# Shaping a minibinder for an XRE-family antidote protein

Our target is a bacterial plasmid maintenance system antidote protein of the XRE family: MVNIPTNRPPTSPGEMLKEEFLEPMGLTQQQLADGIGVSYQRINELINGKRGITTSTALRLAKYFNTSPDFWLNMQRANELYRVMQKEGGEIEKIQPIV

We start from this 94-residue minibinder: SDDVKVTAEKLSPYIARATVKSPVELDPDPKAKLISDKGEVQPSVPHVTLNFDKDGKETGHFAYLYIFIIKNDKDKYTVEAQVGDKTITVKVKN

The site on the target combines an N-terminal loop, V2 to T11, with a largely helical surface where nonpolar M16, F21, F71 and L81 sit among charged residues such as E20 and R77. The binder meets it with strands and loops.

Nothing here has been assayed: the structures and all effects on binding are a model's predictions. Each variant makes substitutions in the best binder so far, which we call the baseline, and is judged against it.

## The binder's loops and fifth strand

We begin with F52E. The binder's F52 sits in a loop, its ring resting against target N74, R77, A78 and L81. The substitution is expected to hurt a great deal. The variant cannot be placed reliably on the target, but a carboxylate probably pays heavily for entering this partly nonpolar patch, even with an arginine nearby.

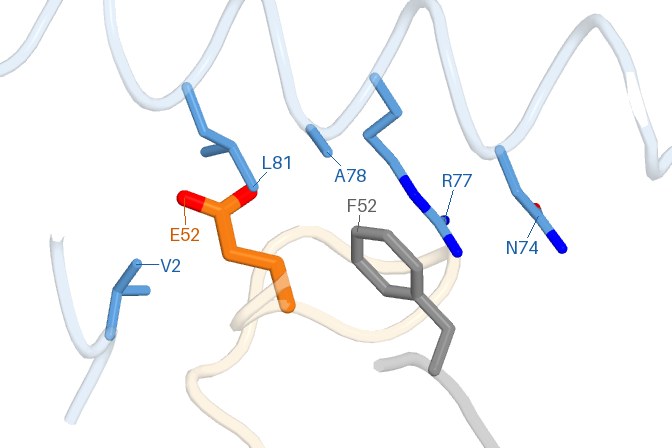
F52E overlaid on the baseline pose near target N74, R77, A78 and L81, with the old side chain gray, the new one orange and target residues blue. Dashes in these pictures mark polar contacts in a single prediction; some don't hold up in repeat predictions, and the text doesn't count them.

E25F changes a loop glutamate that lies against target P5 and N7 and hydrogen-bonds to target T6 and N7, including their backbone. This is computed to be unfavorable. No trustworthy pose emerges; presumably the trouble is that a phenyl ring cannot supply those hydrogen bonds.

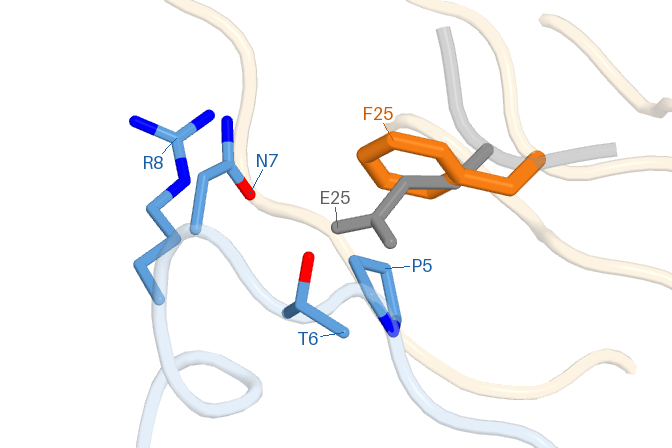
E25F beside target P5, T6, N7 and R8.

Now take H47Q with T49L, both on the fifth strand. Binder H47 hydrogen-bonds to target T11 and E20 and leans on target M16, while binder T49 only grazes target P10 and A78. The pair is computed to be strongly unfavorable. With no reliable pose, we may suspect the loss of the well-connected histidine, but cannot separate the substitutions.

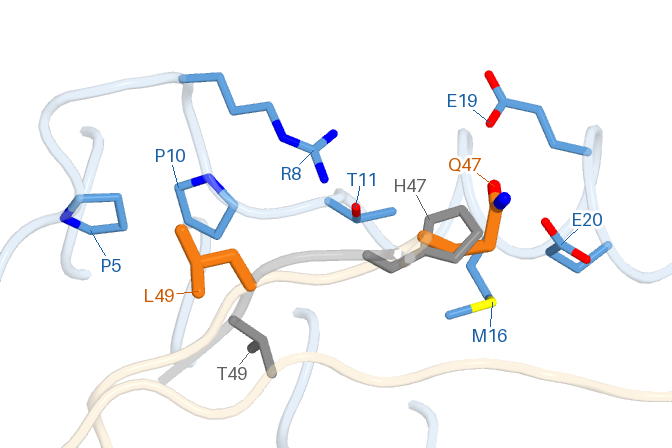
H47Q and T49L overlaid on the baseline pose, near target P10, T11, M16 and E20.

L26H replaces a loop leucine that hardly reaches target N7. It is expected to hurt. The variant's placement is uncertain, and so faint an original contact does not explain the result.

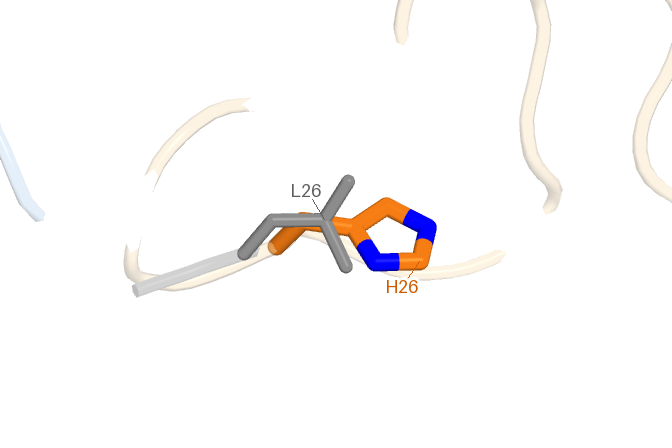
L26H, with no target residue close enough to be drawn.

## Along the target's helices

Next come I15M and D27S. Binder I15, on the second strand, nestles against target F21 and F65; binder D27 skims target N7 from a loop. Together they are computed to be about neutral, and the baseline stays. Methionine keeps the contact with target F21 but not F65, and serine remains peripheral. Binder L11 and I67 also lose some packing, apparently at little net cost.

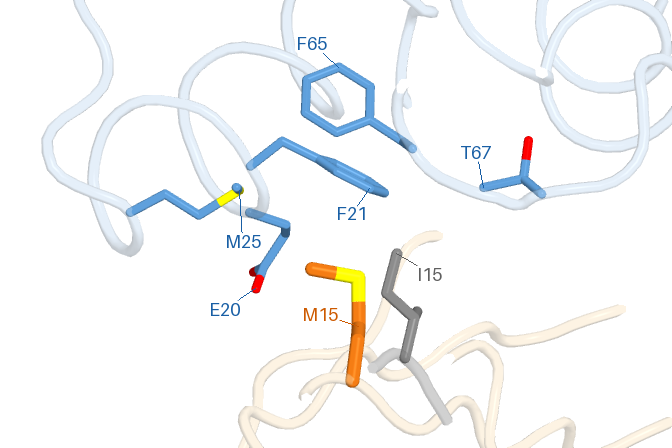
I15M among target F21, M25 and F65.

Consider R17L with V45R. Binder R17, on the second strand, just brushes target F71, as the binder's loop residue V45 does target E20. This variant is expected to help, and both substitutions enter the baseline. The leucine now settles against target F71, and the new arginine forms a salt bridge with target E19. Elsewhere, binder L11 trades packing against target F71 for a backbone hydrogen bond to target N66. Each new side chain plausibly suits its partner, nonpolar against aromatic and positive against negative, though neither can take the credit alone.

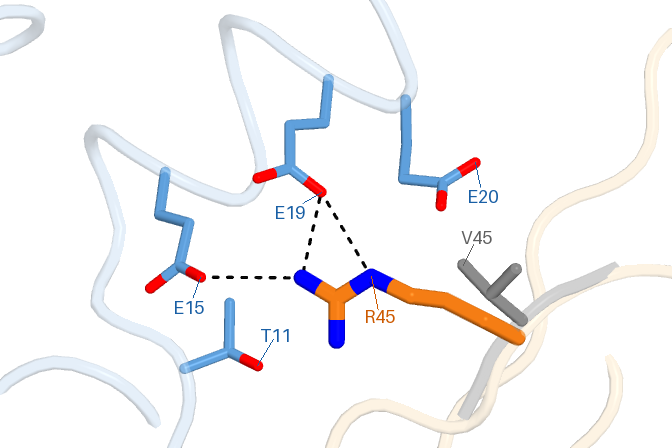
V45R near target E15, E19 and E20.

On that baseline we try L26K and L50R. Binder L26 sits at the fringe of target N7, while binder L50, on the fifth strand, touches target P5 and A78. The combination is computed to be unfavorable. Lysine finds no lasting partner. Arginine keeps the leucine's contacts and adds target I4 and L81, but binder G56 loses its backbone hydrogen bond to target R77. Putting charge among nonpolar residues may outweigh the extra reach, although losing binder L26 could also be responsible.

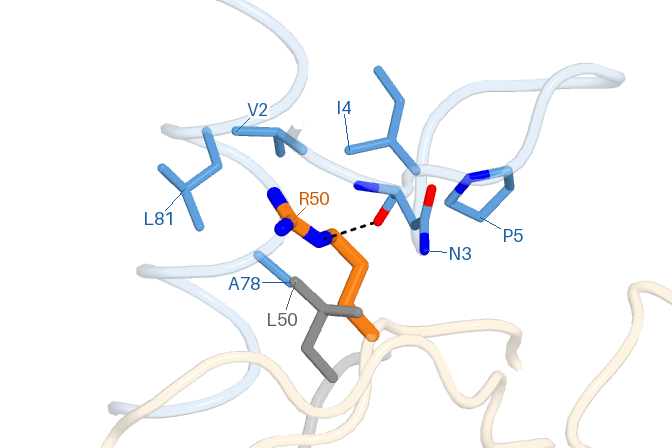
L50R among target I4, P5, A78 and L81.

I15V trims a carbon from the isoleucine, which in this baseline contacts target F21 and M25. The change is expected to hurt. Valine loses target F21 and scarcely meets M25. Since the longer methionine is tolerated in its paired variant, reach seems to matter here.

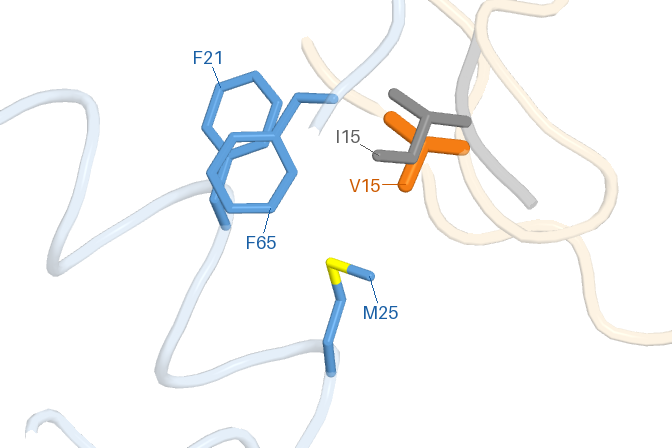
I15V with target F21, M25 and F65.

## Around the target's loops

V48P alters the fifth strand, where the valine lies against target P5, R8 and P10 and shares a backbone hydrogen bond with target T11. Proline is computed to be favorable, and we carry it forward. It retains that bond and the contact with target R8. Proline has no amide hydrogen, but its carbonyl can still accept a hydrogen bond. Target R8 also gains a bond to the backbone of binder L26 and a salt bridge with binder D27, so the ring may be holding the region in a useful shape.

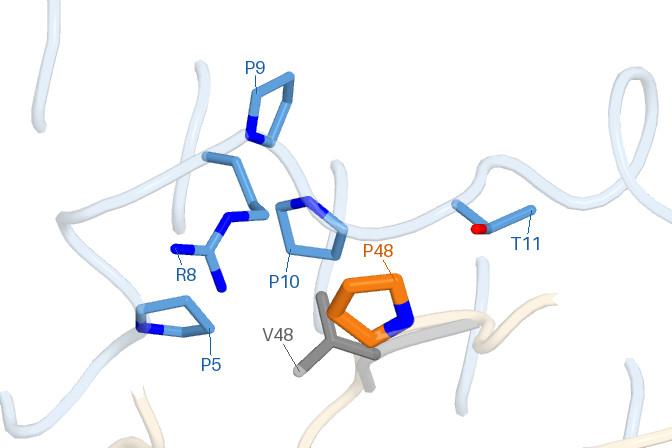
V48P alongside target R8, P9, P10 and T11.

What about E25D with F52V? Binder E25 hydrogen-bonds to target T6 and the backbone of N7, and binder F52 rests on target N74 and R77. The pair is expected to make little difference, so we keep the baseline. Aspartate exchanges those bonds for a salt bridge with target R8, while valine only grazes target N74. The new ion pair may offset the losses, which include binder P48's backbone bond to target T11.

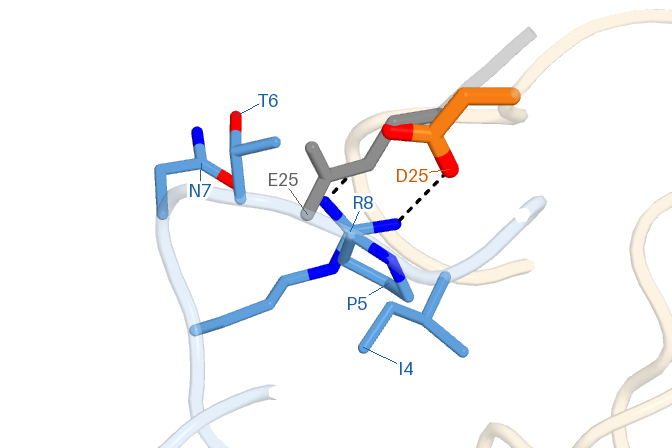
E25D near target T6, N7 and R8.

L11Q changes a first-strand leucine whose backbone hydrogen-bonds to target N66. This one is computed to be unfavorable. Glutamine only skirts target N66 and T67, and the bond disappears, as does binder D27's salt bridge. Perhaps the leucine side chain helps position its own backbone.

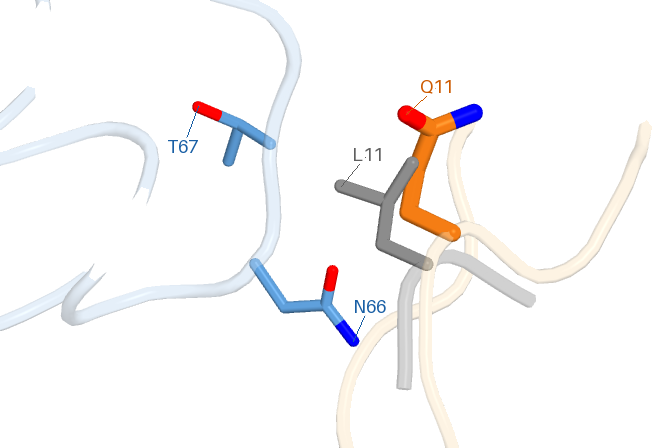
L11Q beside target N66 and T67.

With L26F we return to the loop leucine, whose backbone now bonds to target R8. Phenylalanine is expected to hurt. It makes no persistent contact, and binder E25 and D29 lose packing against target N7 and R8, respectively. Taken with the histidine and lysine variants, this suggests that leucine supports the shape of the binder's loop.

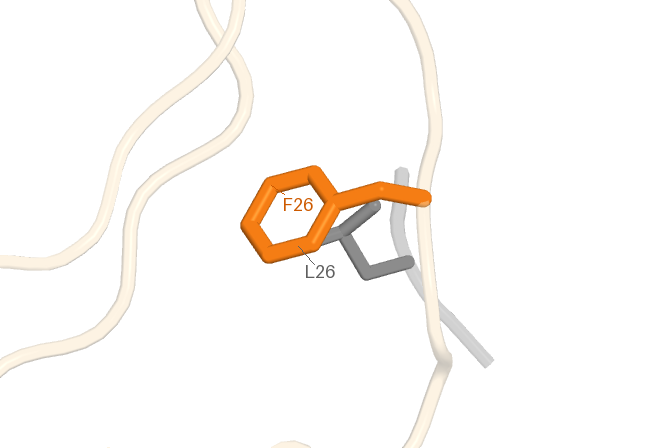
L26F, with no target residue within drawing range.

D27E and G60K come together. Binder D27 holds a salt bridge with target R8, and binder G60, in another loop, makes a backbone hydrogen bond to target N3. The result is computed to be unfavorable. Both interactions vanish, with glutamate disengaged and lysine just brushing target N3. Keeping the charge does not preserve the bridge here, and glycine may allow a backbone shape that lysine resists; either could account for the loss.

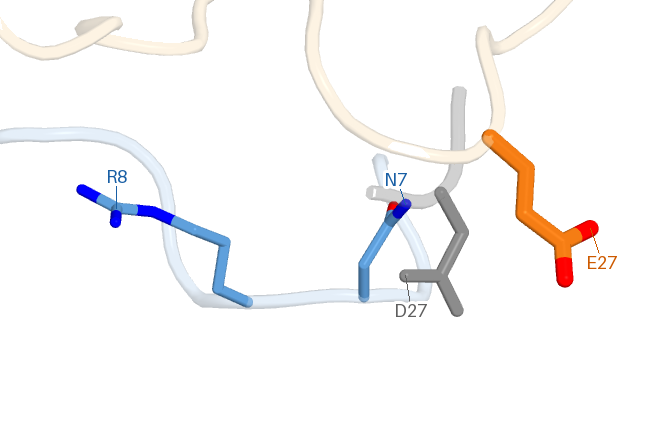
D27E with target N7 and R8.

## Where the target's loops and helices meet

H47F swaps one ring for another, at the histidine that touches target M16 and hydrogen-bonds to target T11 and E20. It is expected to hurt severely. There is no dependable pose to inspect, but this time the position changes alone. The likely lesson is that the site needs histidine's polar nitrogens, which a larger, nonpolar ring cannot replace.

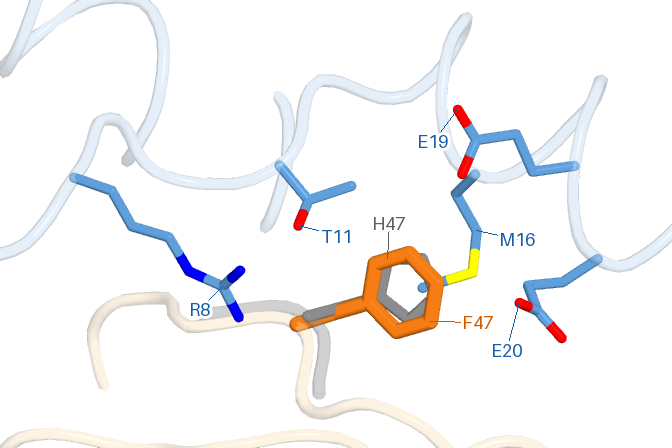
H47F among target T11, M16 and E20.

Now L26F is paired with L65S. Binder L26 has its backbone bond to target R8, and binder L65, on the sixth strand, lies against target M16 and M75. This variant is computed to be highly unfavorable. Neither new residue stays in contact, and binder E25 loses some hydrogen bonding. Because L26F alone costs less, the added damage probably comes from serine, too small and polar to cover the methionines.

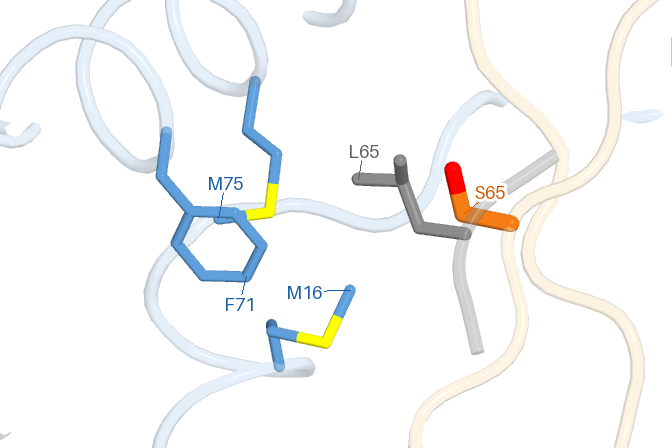
L65S facing target M16, F71 and M75.

E58L replaces a loop glutamate that makes only glancing contact with target V2 and N3. The substitution is expected to help, and it joins the baseline. Leucine tucks against target V2 and L81, although binder L65 loses touch with target M75. A nonpolar side chain likely suits this spot because it covers hydrophobic surface on both the target's N-terminus and its helix.

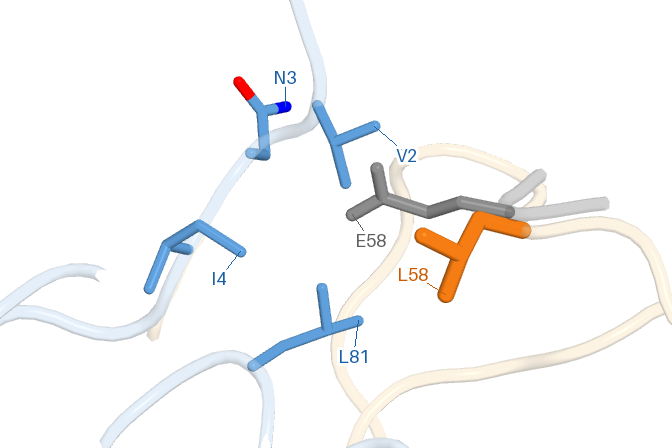
E58L near target V2, N3, I4 and L81.

S12F enlarges a first-strand serine that lightly touches target N66. It is computed to be unfavorable. The ring remains just as marginal and nothing else shifts, so the contacts offer no explanation.

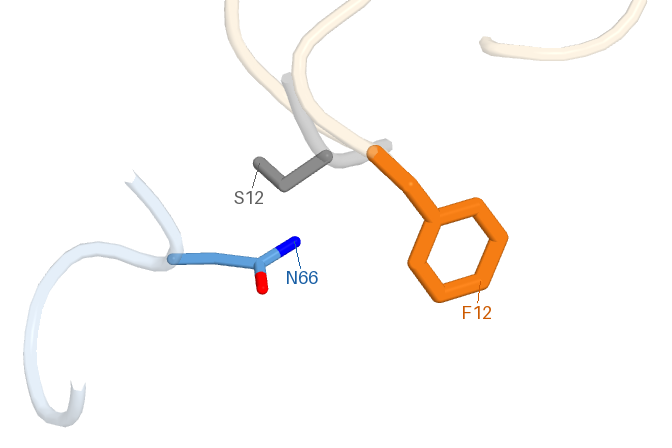
S12F next to target N66.

L17T changes the second-strand leucine that sits against target F71. Threonine is expected to hurt. It has no stable contact with the target, and although binder L11 picks up target F71, it gives up its bond to target N66. The shorter, more polar side chain probably cannot cover the ring, which supports a role for leucine in the earlier paired gain.

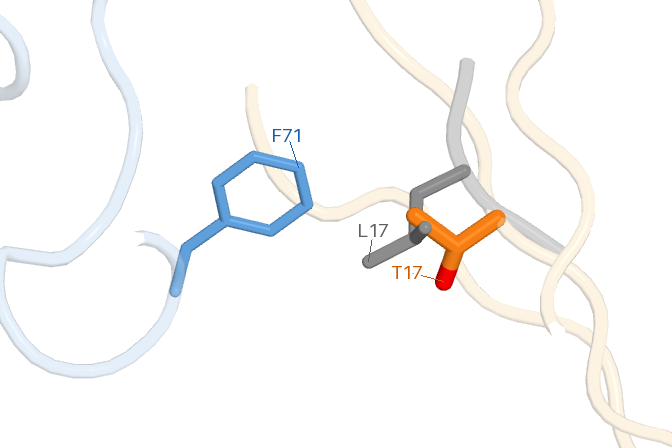
L17T beside target F71.

## The interface as a whole

The best design carries R17L, V45R, V48P and E58L, together computed to be strongly favorable relative to the start: SDDVKVTAEKLSPYIALATVKSPVELDPDPKAKLISDKGEVQPSRPHPTLNFDKDGKLTGHFAYLYIFIIKNDKDKYTVEAQVGDKTITVKVKN

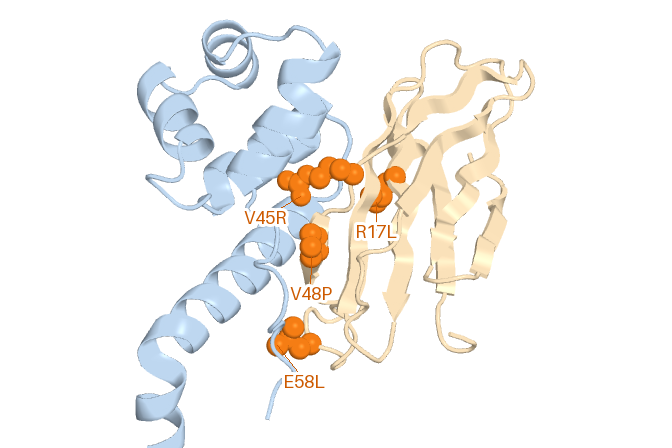
The final complex, with the target pale blue, the binder pale orange and side chains that differ from the start as orange spheres.

So what does this target want? For polar contacts, the predictions favor histidine at binder position 47, bonding to target T11 and E20, with proline at 48. They favor an acidic binder loop, with E25, D27 and D29 facing target T6 to R8, and leucine kept at binder position 26. Binder R45 complements target E19, though its separate contribution is untested.

For packing, the predictions favor nonpolar side chains with enough reach: binder I15 against target F21 and M25, binder L17 against target F71, binder L58 against target V2 and L81, and binder L65 against target M16. Binder L11, L50 and F52 are worth retaining, although valine at 52 is tolerated alongside E25D. Binder F62 and I67 also make broad contacts but are never varied.

In the binder, the predictions argue against phenylalanine at 12, 25, 26 or 47, negative charge at 52, and shorter side chains at 15, 17 or 65. They also counsel care wherever the backbone makes the contact, as at binder L11, L26 and G60, since a residue whose side chain hardly meets the target may still hold a hydrogen bond in place.